Design review of a minibinder for NH(3)-dependent NAD(+) synthetase

A tryptophan flanked by leucines marked one end of the site on this bacterial NH(3)-dependent NAD(+) synthetase. From there, a largely helical surface ran past a histidine and an arginine to a patch of alanines. All structures and binding changes described here were computed, and none was measured.

Target sequence: MAAQHCGAFIKDTLERSGLDRLILGLSGGIDSAVSAGLAVRALGPDKVRGVMMPYTSSSAESLTDALAVAQTLGMETETVNIAPMADAFLRDIPADALLRRGNIMARCRMVVLYDCSARDGALVLGTGNRTESLLGYTTLFGDSACALNPLARLYKTEVRLLSAWLGLPDSVLTKAPSADLWPGQSDEQELGFTYTEVDELLHAMVDRRLDAAALRAAGFAADFIRTVSARVRAMAFKRQPIPVAEFAGRLDPDPDLVRAQDPVQDPDQDPDQEKGKDKDGGFH

Starting binder, 94 residues: MSNEEKFEEAKKKDEEYEKLIKELEKILKSGKPLSEEQAEELLKLHYDLIEFKLERRLVKAAYKSGDEKAGDEYAKERDKLFKKLKKLLKKLSS

Structure prediction before any mutation:
Amino acid sequence: MAAQHCGAFIKDTLERSGLDRLILGLSGGIDSAVSAGLAVRALGPDKVRGVMMPYTSSSAESLTDALAVAQTLGMETETVNIAPMADAFLRDIPADALLRRGNIMARCRMVVLYDCSARDGALVLGTGNRTESLLGYTTLFGDSACALNPLARLYKTEVRLLSAWLGLPDSVLTKAPSADLWPGQSDEQELGFTYTEVDELLHAMVDRRLDAAALRAAGFAADFIRTVSARVRAMAFKRQPIPVAEFAGRLDPDPDLVRAQDPVQDPDQDPDQEKGKDKDGGFH
Amino acid sequence: MSNEEKFEEAKKKDEEYEKLIKELEKILKSGKPLSEEQAEELLKLHYDLIEFKLERRLVKAAYKSGDEKAGDEYAKERDKLFKKLKKLLKKLSS
């Protein structure tokens, strides 16, 4: 049901766009692998292309894992090393400014993907899951930039289940894809918080709308609730459209004005000229 | 039945619920490829299991706080999910 729903979503989005193929970044991580697998299953391997974008610090293992995913799915790939473009910017940024440097690399990868999108007439397929989105483990206008995203409503634990079902390589299934979500956590349990625990709290908090008192009563630790809820609130700006100033008399276009079959051939192209000429007078 | 009695009853049932949860988690963690139909049922199982784990906690919390109306509503959903999960376990264990 979830896999069929993702497949239908992918097909419907492509039909409305007027395009028939997808491009995505393959990192060797589970999220990109599952997104690619869903796309190949919906469209066939000939309609999906993977782009591997290593940086100098990228492991050979990540590249090997990304190639293994592509081989399992029968999809074509290309490799674009981002070090030349990223280093042009990074050389003036302190080596210990890890967040700034990571964001720059993510935005360099976005530039590469959107050029591939324009070149190939393909939509950029997103790979971000609900857990990452809620916790803000995304780079705005970097890895979060996409034309469609089949995983955005799925928690990390659900993405892992889809991975197993898709028959993806064991190295991808067993890889620990993310760092600690909060530094210095204190947990009376020996092991701390797992993705299972985080996703259960996020479901109760966000999908079930339970307040802090109800969450504590249900047995979630107060410190865990406080830390996660504060982060969800702080990262809300990454999940919303850019706020705009509103003015009286300035409306969104009537949906009937813009037909789905006309506008999108290339996201970088100007609107269809035939529509612009059909009005009062013959001027610009 | 009083809220204290309903709380103790819910607490007593937890042992049975924990057994079911552990069996279903074991199936989910196996990661073994299944038929497409069985794989879709595993995704539904995962969602229903999360809901069940939450609902049974909410039942106890509501009765402990004296909110019988909320407790009864949560218990209705918990019991619905319990039946559903037992049926899925039987189907997936065959």

The binder laid its second helix along the site. Each step mutated the parent sequence, meaning the best binder up to that point.

The first step, E40D, shortened a glutamate that rested against target M1. The short version was likely better binding, and the mutation was kept. The aspartate hydrogen-bonded to the backbone of target M1, A2 and A3. Its shorter reach probably placed the carboxylate well for the free amide groups at the start of that helix.

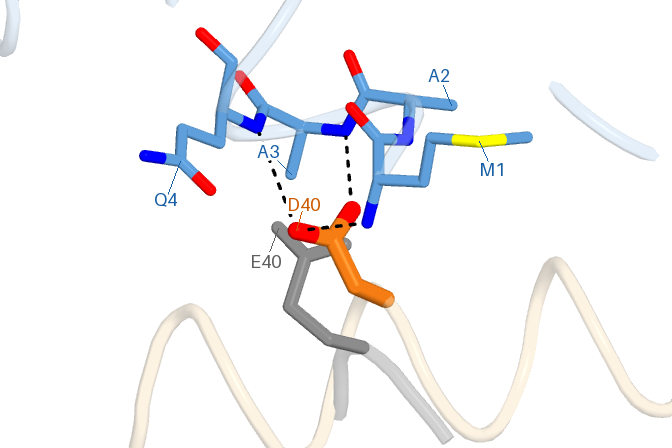
Binder E40D beside target M1, A2, A3 and Q4, with the old side chain gray, the new one orange and the target blue. Here and below, any dashes link polar atoms that lie close in one sampled model; the text counts only contacts that most of the models share.

R57N replaced a second-helix arginine lying against target A218. The predicted call was no change in binding, so the parent sequence stood. Asparagine kept the contact and added a hydrogen bond to the A218 backbone, perhaps only repaying the cost of taking that group away from water.

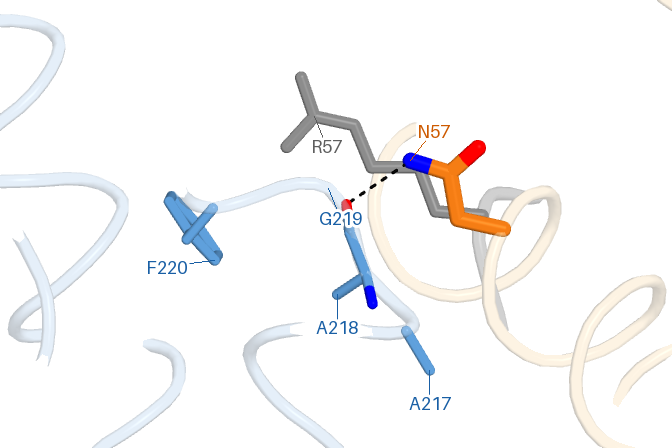
Binder R57N beside target A217, A218, G219 and F220.

L58Y enlarged the neighboring leucine, which touched target L210. The model suggested a far less potent binder, and the mutation was dropped. No reliable pose emerged, so poor accommodation of the ring remained only a guess.

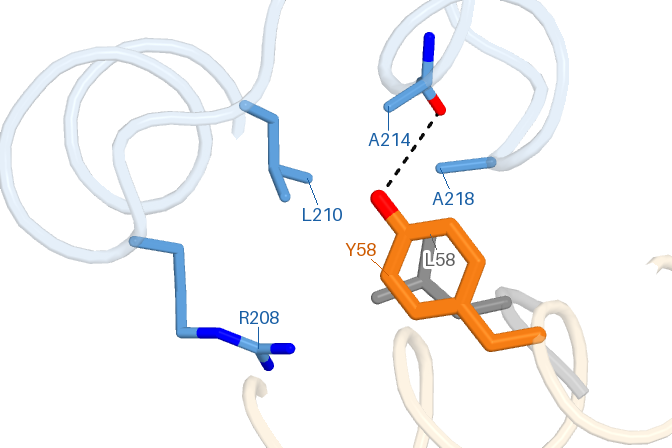
Binder L58Y beside target R208, L210, A214 and A218.

S35M, D40W and I50T came together. The binder's loop serine had made a backbone hydrogen bond to target W165, its aspartate had bonded to the target's first three residues, and its isoleucine had touched target H203. In short, binding was likely worse, and the set was discarded. Positions 35 and 50 kept their contacts, but the new tryptophan merely leaned on target M1. The lost hydrogen bonds were a plausible cause, though untested alone.

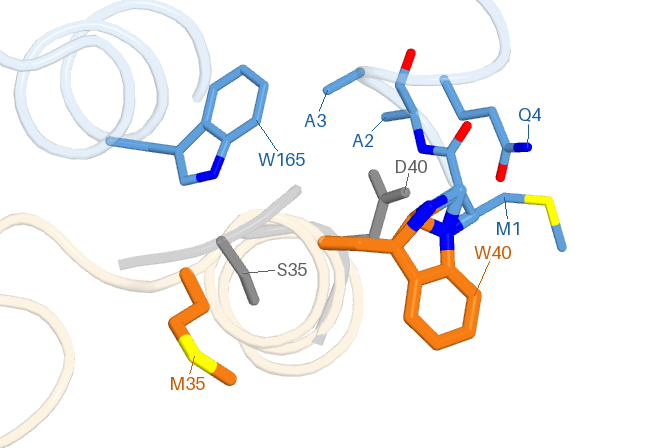
Binder D40W and S35M beside target M1, A2, A3, Q4 and W165.

Y47H, E51W and E55Y altered the middle of the helix, where binder Y47 and E51 met target H203 and both glutamates paired with target R208. The prediction was reduced binding, and none was kept. The tryptophan lay across target H203, D207 and R208, while the other two only grazed the surface. Both salt bridges and a hydrogen bond to H203 had gone, suggesting that aromatic bulk was a poor substitute for charge here.

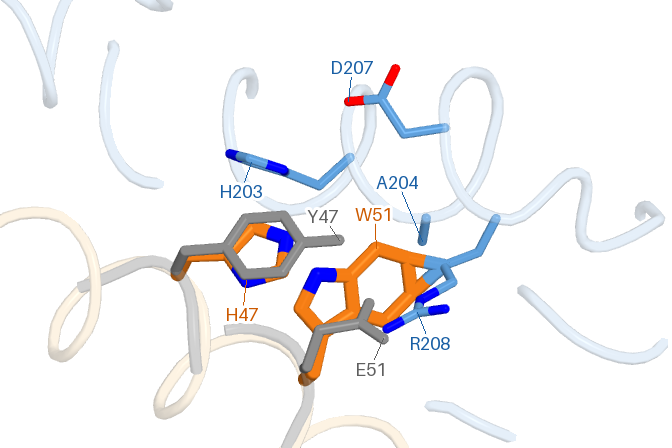
Binder E51W and Y47H beside target H203, A204, D207 and R208.

K44E reversed the charge of a second-helix lysine with no lasting target contact. The model made the binder more potent, and this became the parent sequence. The glutamate found no steady partner either. Binder I50 gained contact with target E200 and binder D40 lost its bond to target M1, but these shifts did not explain the gain.

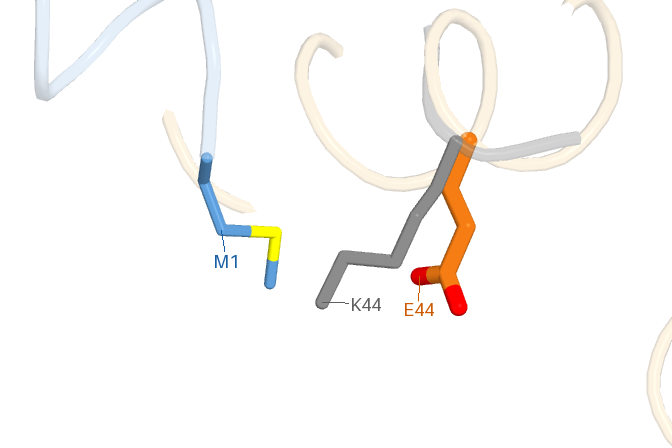
Binder K44E shown with target M1.

The next step combined A39L, at an alanine touching target W165, with E55D, at a glutamate paired with target R208, and R57N, again beside target A218. The verdict was likely better binding, and all three went forward. Leucine reached target L161 and L162 as well as W165, aspartate preserved the salt bridge, and asparagine bonded to the A218 backbone. Since R57N had been neutral alone, fuller hydrophobic packing at 39 was an attractive explanation, though it was not isolated.

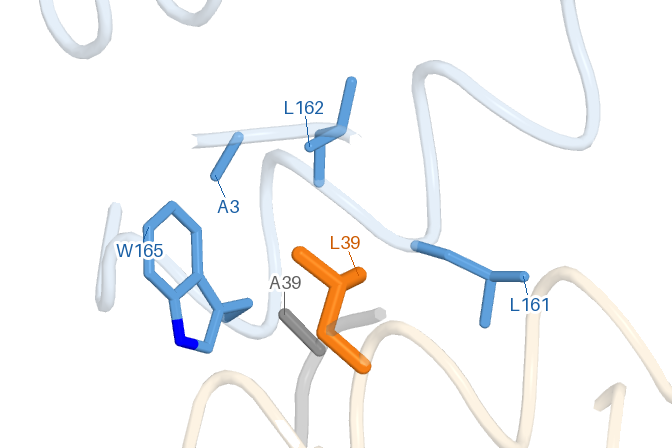
Binder A39L beside target A3, L161, L162 and W165.

K32R exchanged a loop lysine that formed a salt bridge with target D170. Predicted binding stayed about level, and lysine was retained. Arginine made the same bridge, so either positive side chain appeared to serve.

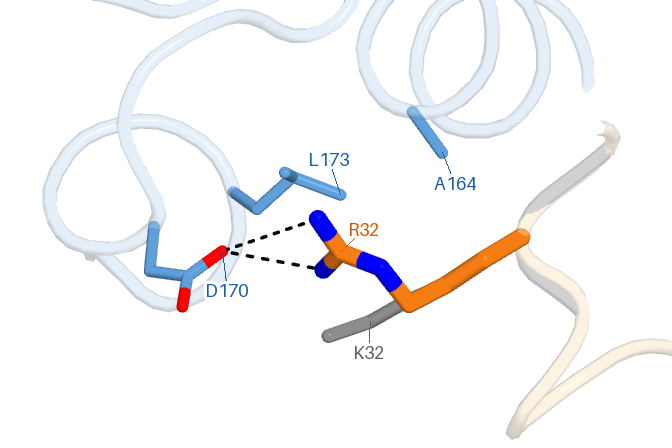
Binder K32R beside target A164, D170 and L173.

Y47M, E51D and L54I followed. The tyrosine had touched target H203, the glutamate had engaged H203 and R208, and the leucine had met target A204, R208 and F220. The trio was expected to make a more potent binder and joined the parent sequence. Methionine spread over target Y155, E158 and H203, aspartate kept both the hydrogen bond and the salt bridge, and isoleucine touched only A204. A flexible chain at 47 may have fitted the surface better, but the credit belonged to the set.

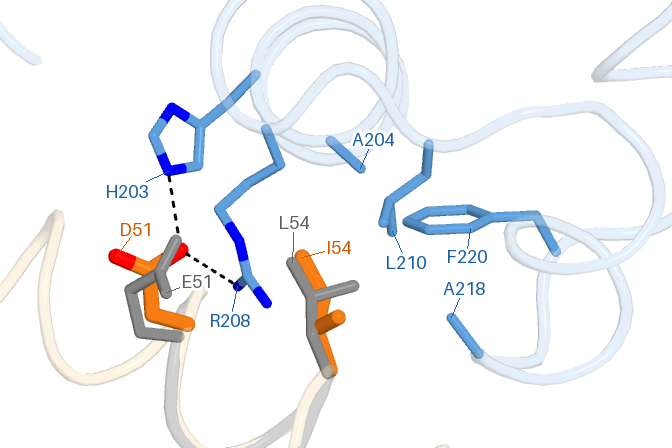
Binder L54I and E51D beside target H203, A204, R208, L210, A218 and F220.

E36Q, L39T and D55E changed a glutamate on target A3 and W165, a leucine on target L162 and W165, and an aspartate paired with target R208. Binding came out likely worse, so the parent sequence stayed. Glutamine traded A3 for target Q4, while the other two kept their partners. Smaller, more polar threonine may have covered the hydrophobic patch less well, although the lost charge at 36 or the longer acid at 55 could also have mattered.

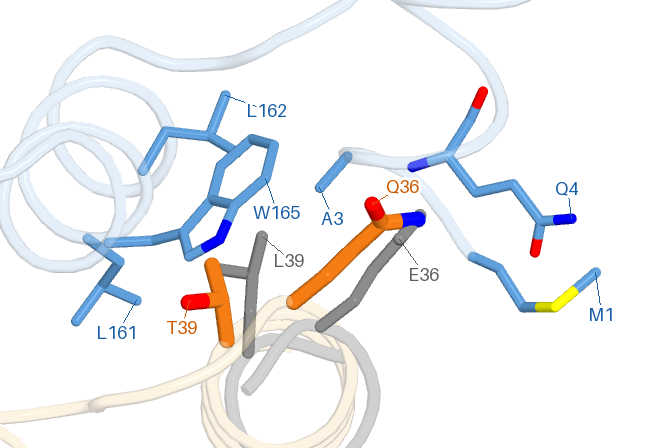
Binder E36Q and L39T beside target M1, A3, Q4, L161, L162 and W165.

G31A added a methyl group to a loop glycine that skimmed target A164. The computed call was no real effect, and glycine stayed. Alanine made equally faint contact, apparently too peripheral to matter.

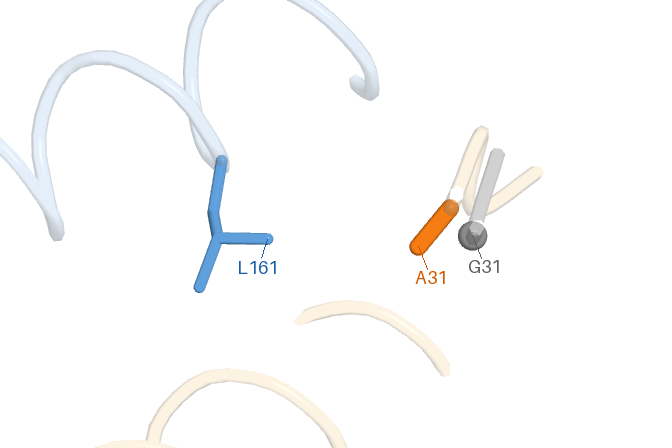
Binder G31A shown with target L161.

L39F, K53A and N57F replaced the leucine on target L162 and W165, a lysine paired with target E200, and the asparagine bonded to target A218. The modelled binder was far less potent, and the set was dropped. Phenylalanine at 39 touched only W165, alanine lost the salt bridge, and phenylalanine at 57 lost the hydrogen bond. Nearby binder residues also lost contact with target M1, A3 and W165, hinting that the ring at 39 pushed that end away, though any of the three could have contributed.

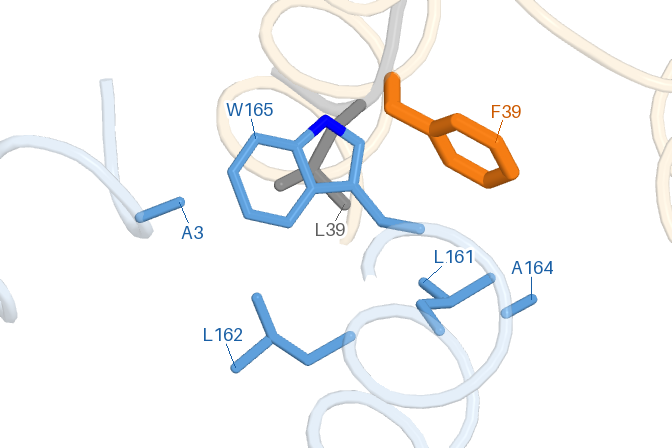
Binder L39F beside target A3, L161, L162, A164 and W165.

I54Y put a ring in place of the isoleucine on target A204. The upshot was likely much worse binding, and isoleucine stayed. Tyrosine touched target H203, A204, R208, A218 and F220 and hydrogen-bonded to the E200 backbone, so the contacts alone did not explain the loss. A space that accepted leucine and isoleucine may have held tyrosine only under strain.

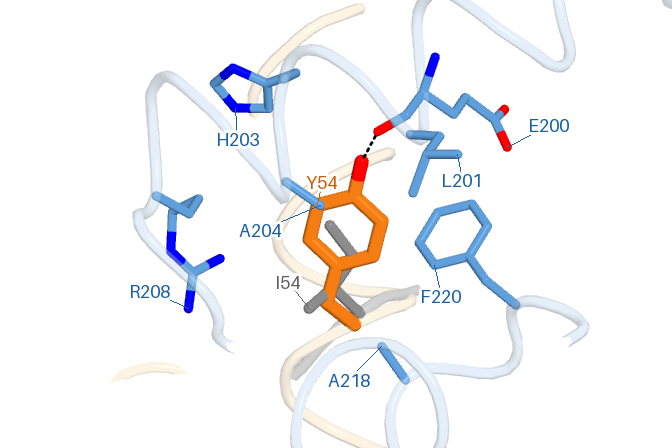
Binder I54Y beside target E200, L201, H203, A204, R208, A218 and F220.

L43M, H46N and D55E changed a leucine on target E158 and L161, a histidine hydrogen-bonded to target T157, and the aspartate paired with target R208. The prediction was essentially unchanged binding, and the parent sequence stood. Methionine also reached target A2, asparagine lost the hydrogen bond, and glutamate kept the bridge. Binder L34 gained contacts with target L161 and A164, so gains and losses may have cancelled.

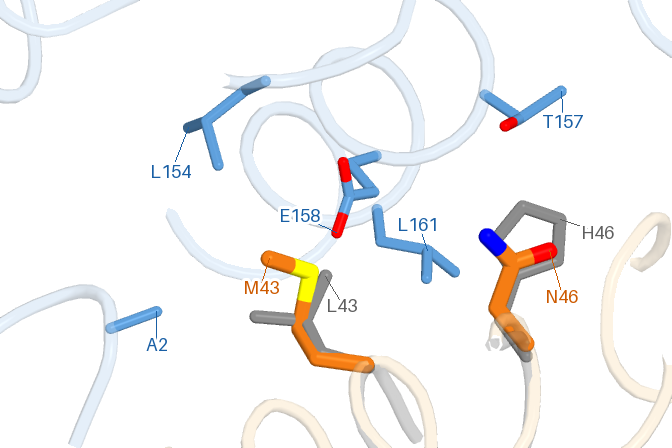
Binder L43M and H46N beside target A2, L154, T157, E158 and L161.

The best design overall carried A39L, E40D, K44E, Y47M, E51D, L54I, E55D and R57N. It had a confidently modelled interface and was predicted to bind far better than the start.

Final binder: MSNEEKFEEAKKKDEEYEKLIKELEKILKSGKPLSEEQLDELLELHMDLIDFKIDRNLVKAAYKSGDEKAGDEYAKERDKLFKKLKKLLKKLSS

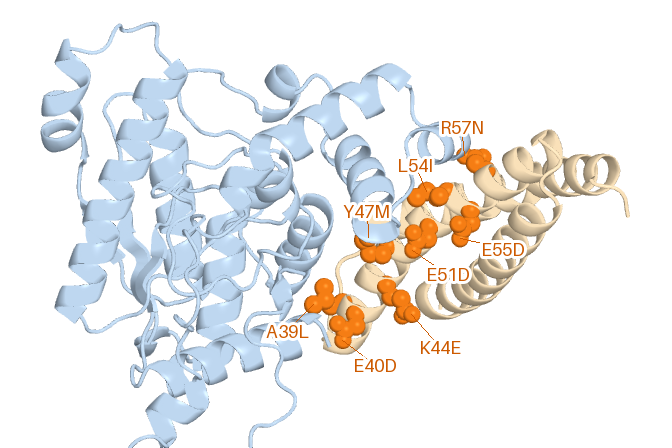
The final complex, with the target pale blue, the binder pale orange and the side chains that differ from the start as orange spheres.

The predictions favored a helix with medium-sized hydrophobic side chains and well-placed acids. On the binder, that meant leucine at 39 against target L162 and W165, leucine or methionine at 43 against L161, methionine at 47 near H203, isoleucine at 54 on A204, and leucine at 58 on L210. They favored aspartate at 40 for the target's N-terminal backbone and acids at 51 and 55 for R208, with K53 retained opposite target E200 and N57 beside A218. Glutamate at 44 helped for unclear reasons. The preferences at 40, 44, 54 and 58 drew on single mutations, while the rest relied mainly on combined ones.

Above all, the predictions argued against large rings at 54 and 58, even where they added contacts. Less directly, they disfavored threonine or phenylalanine at 39, tryptophan at 40, and giving up the acids that faced target R208.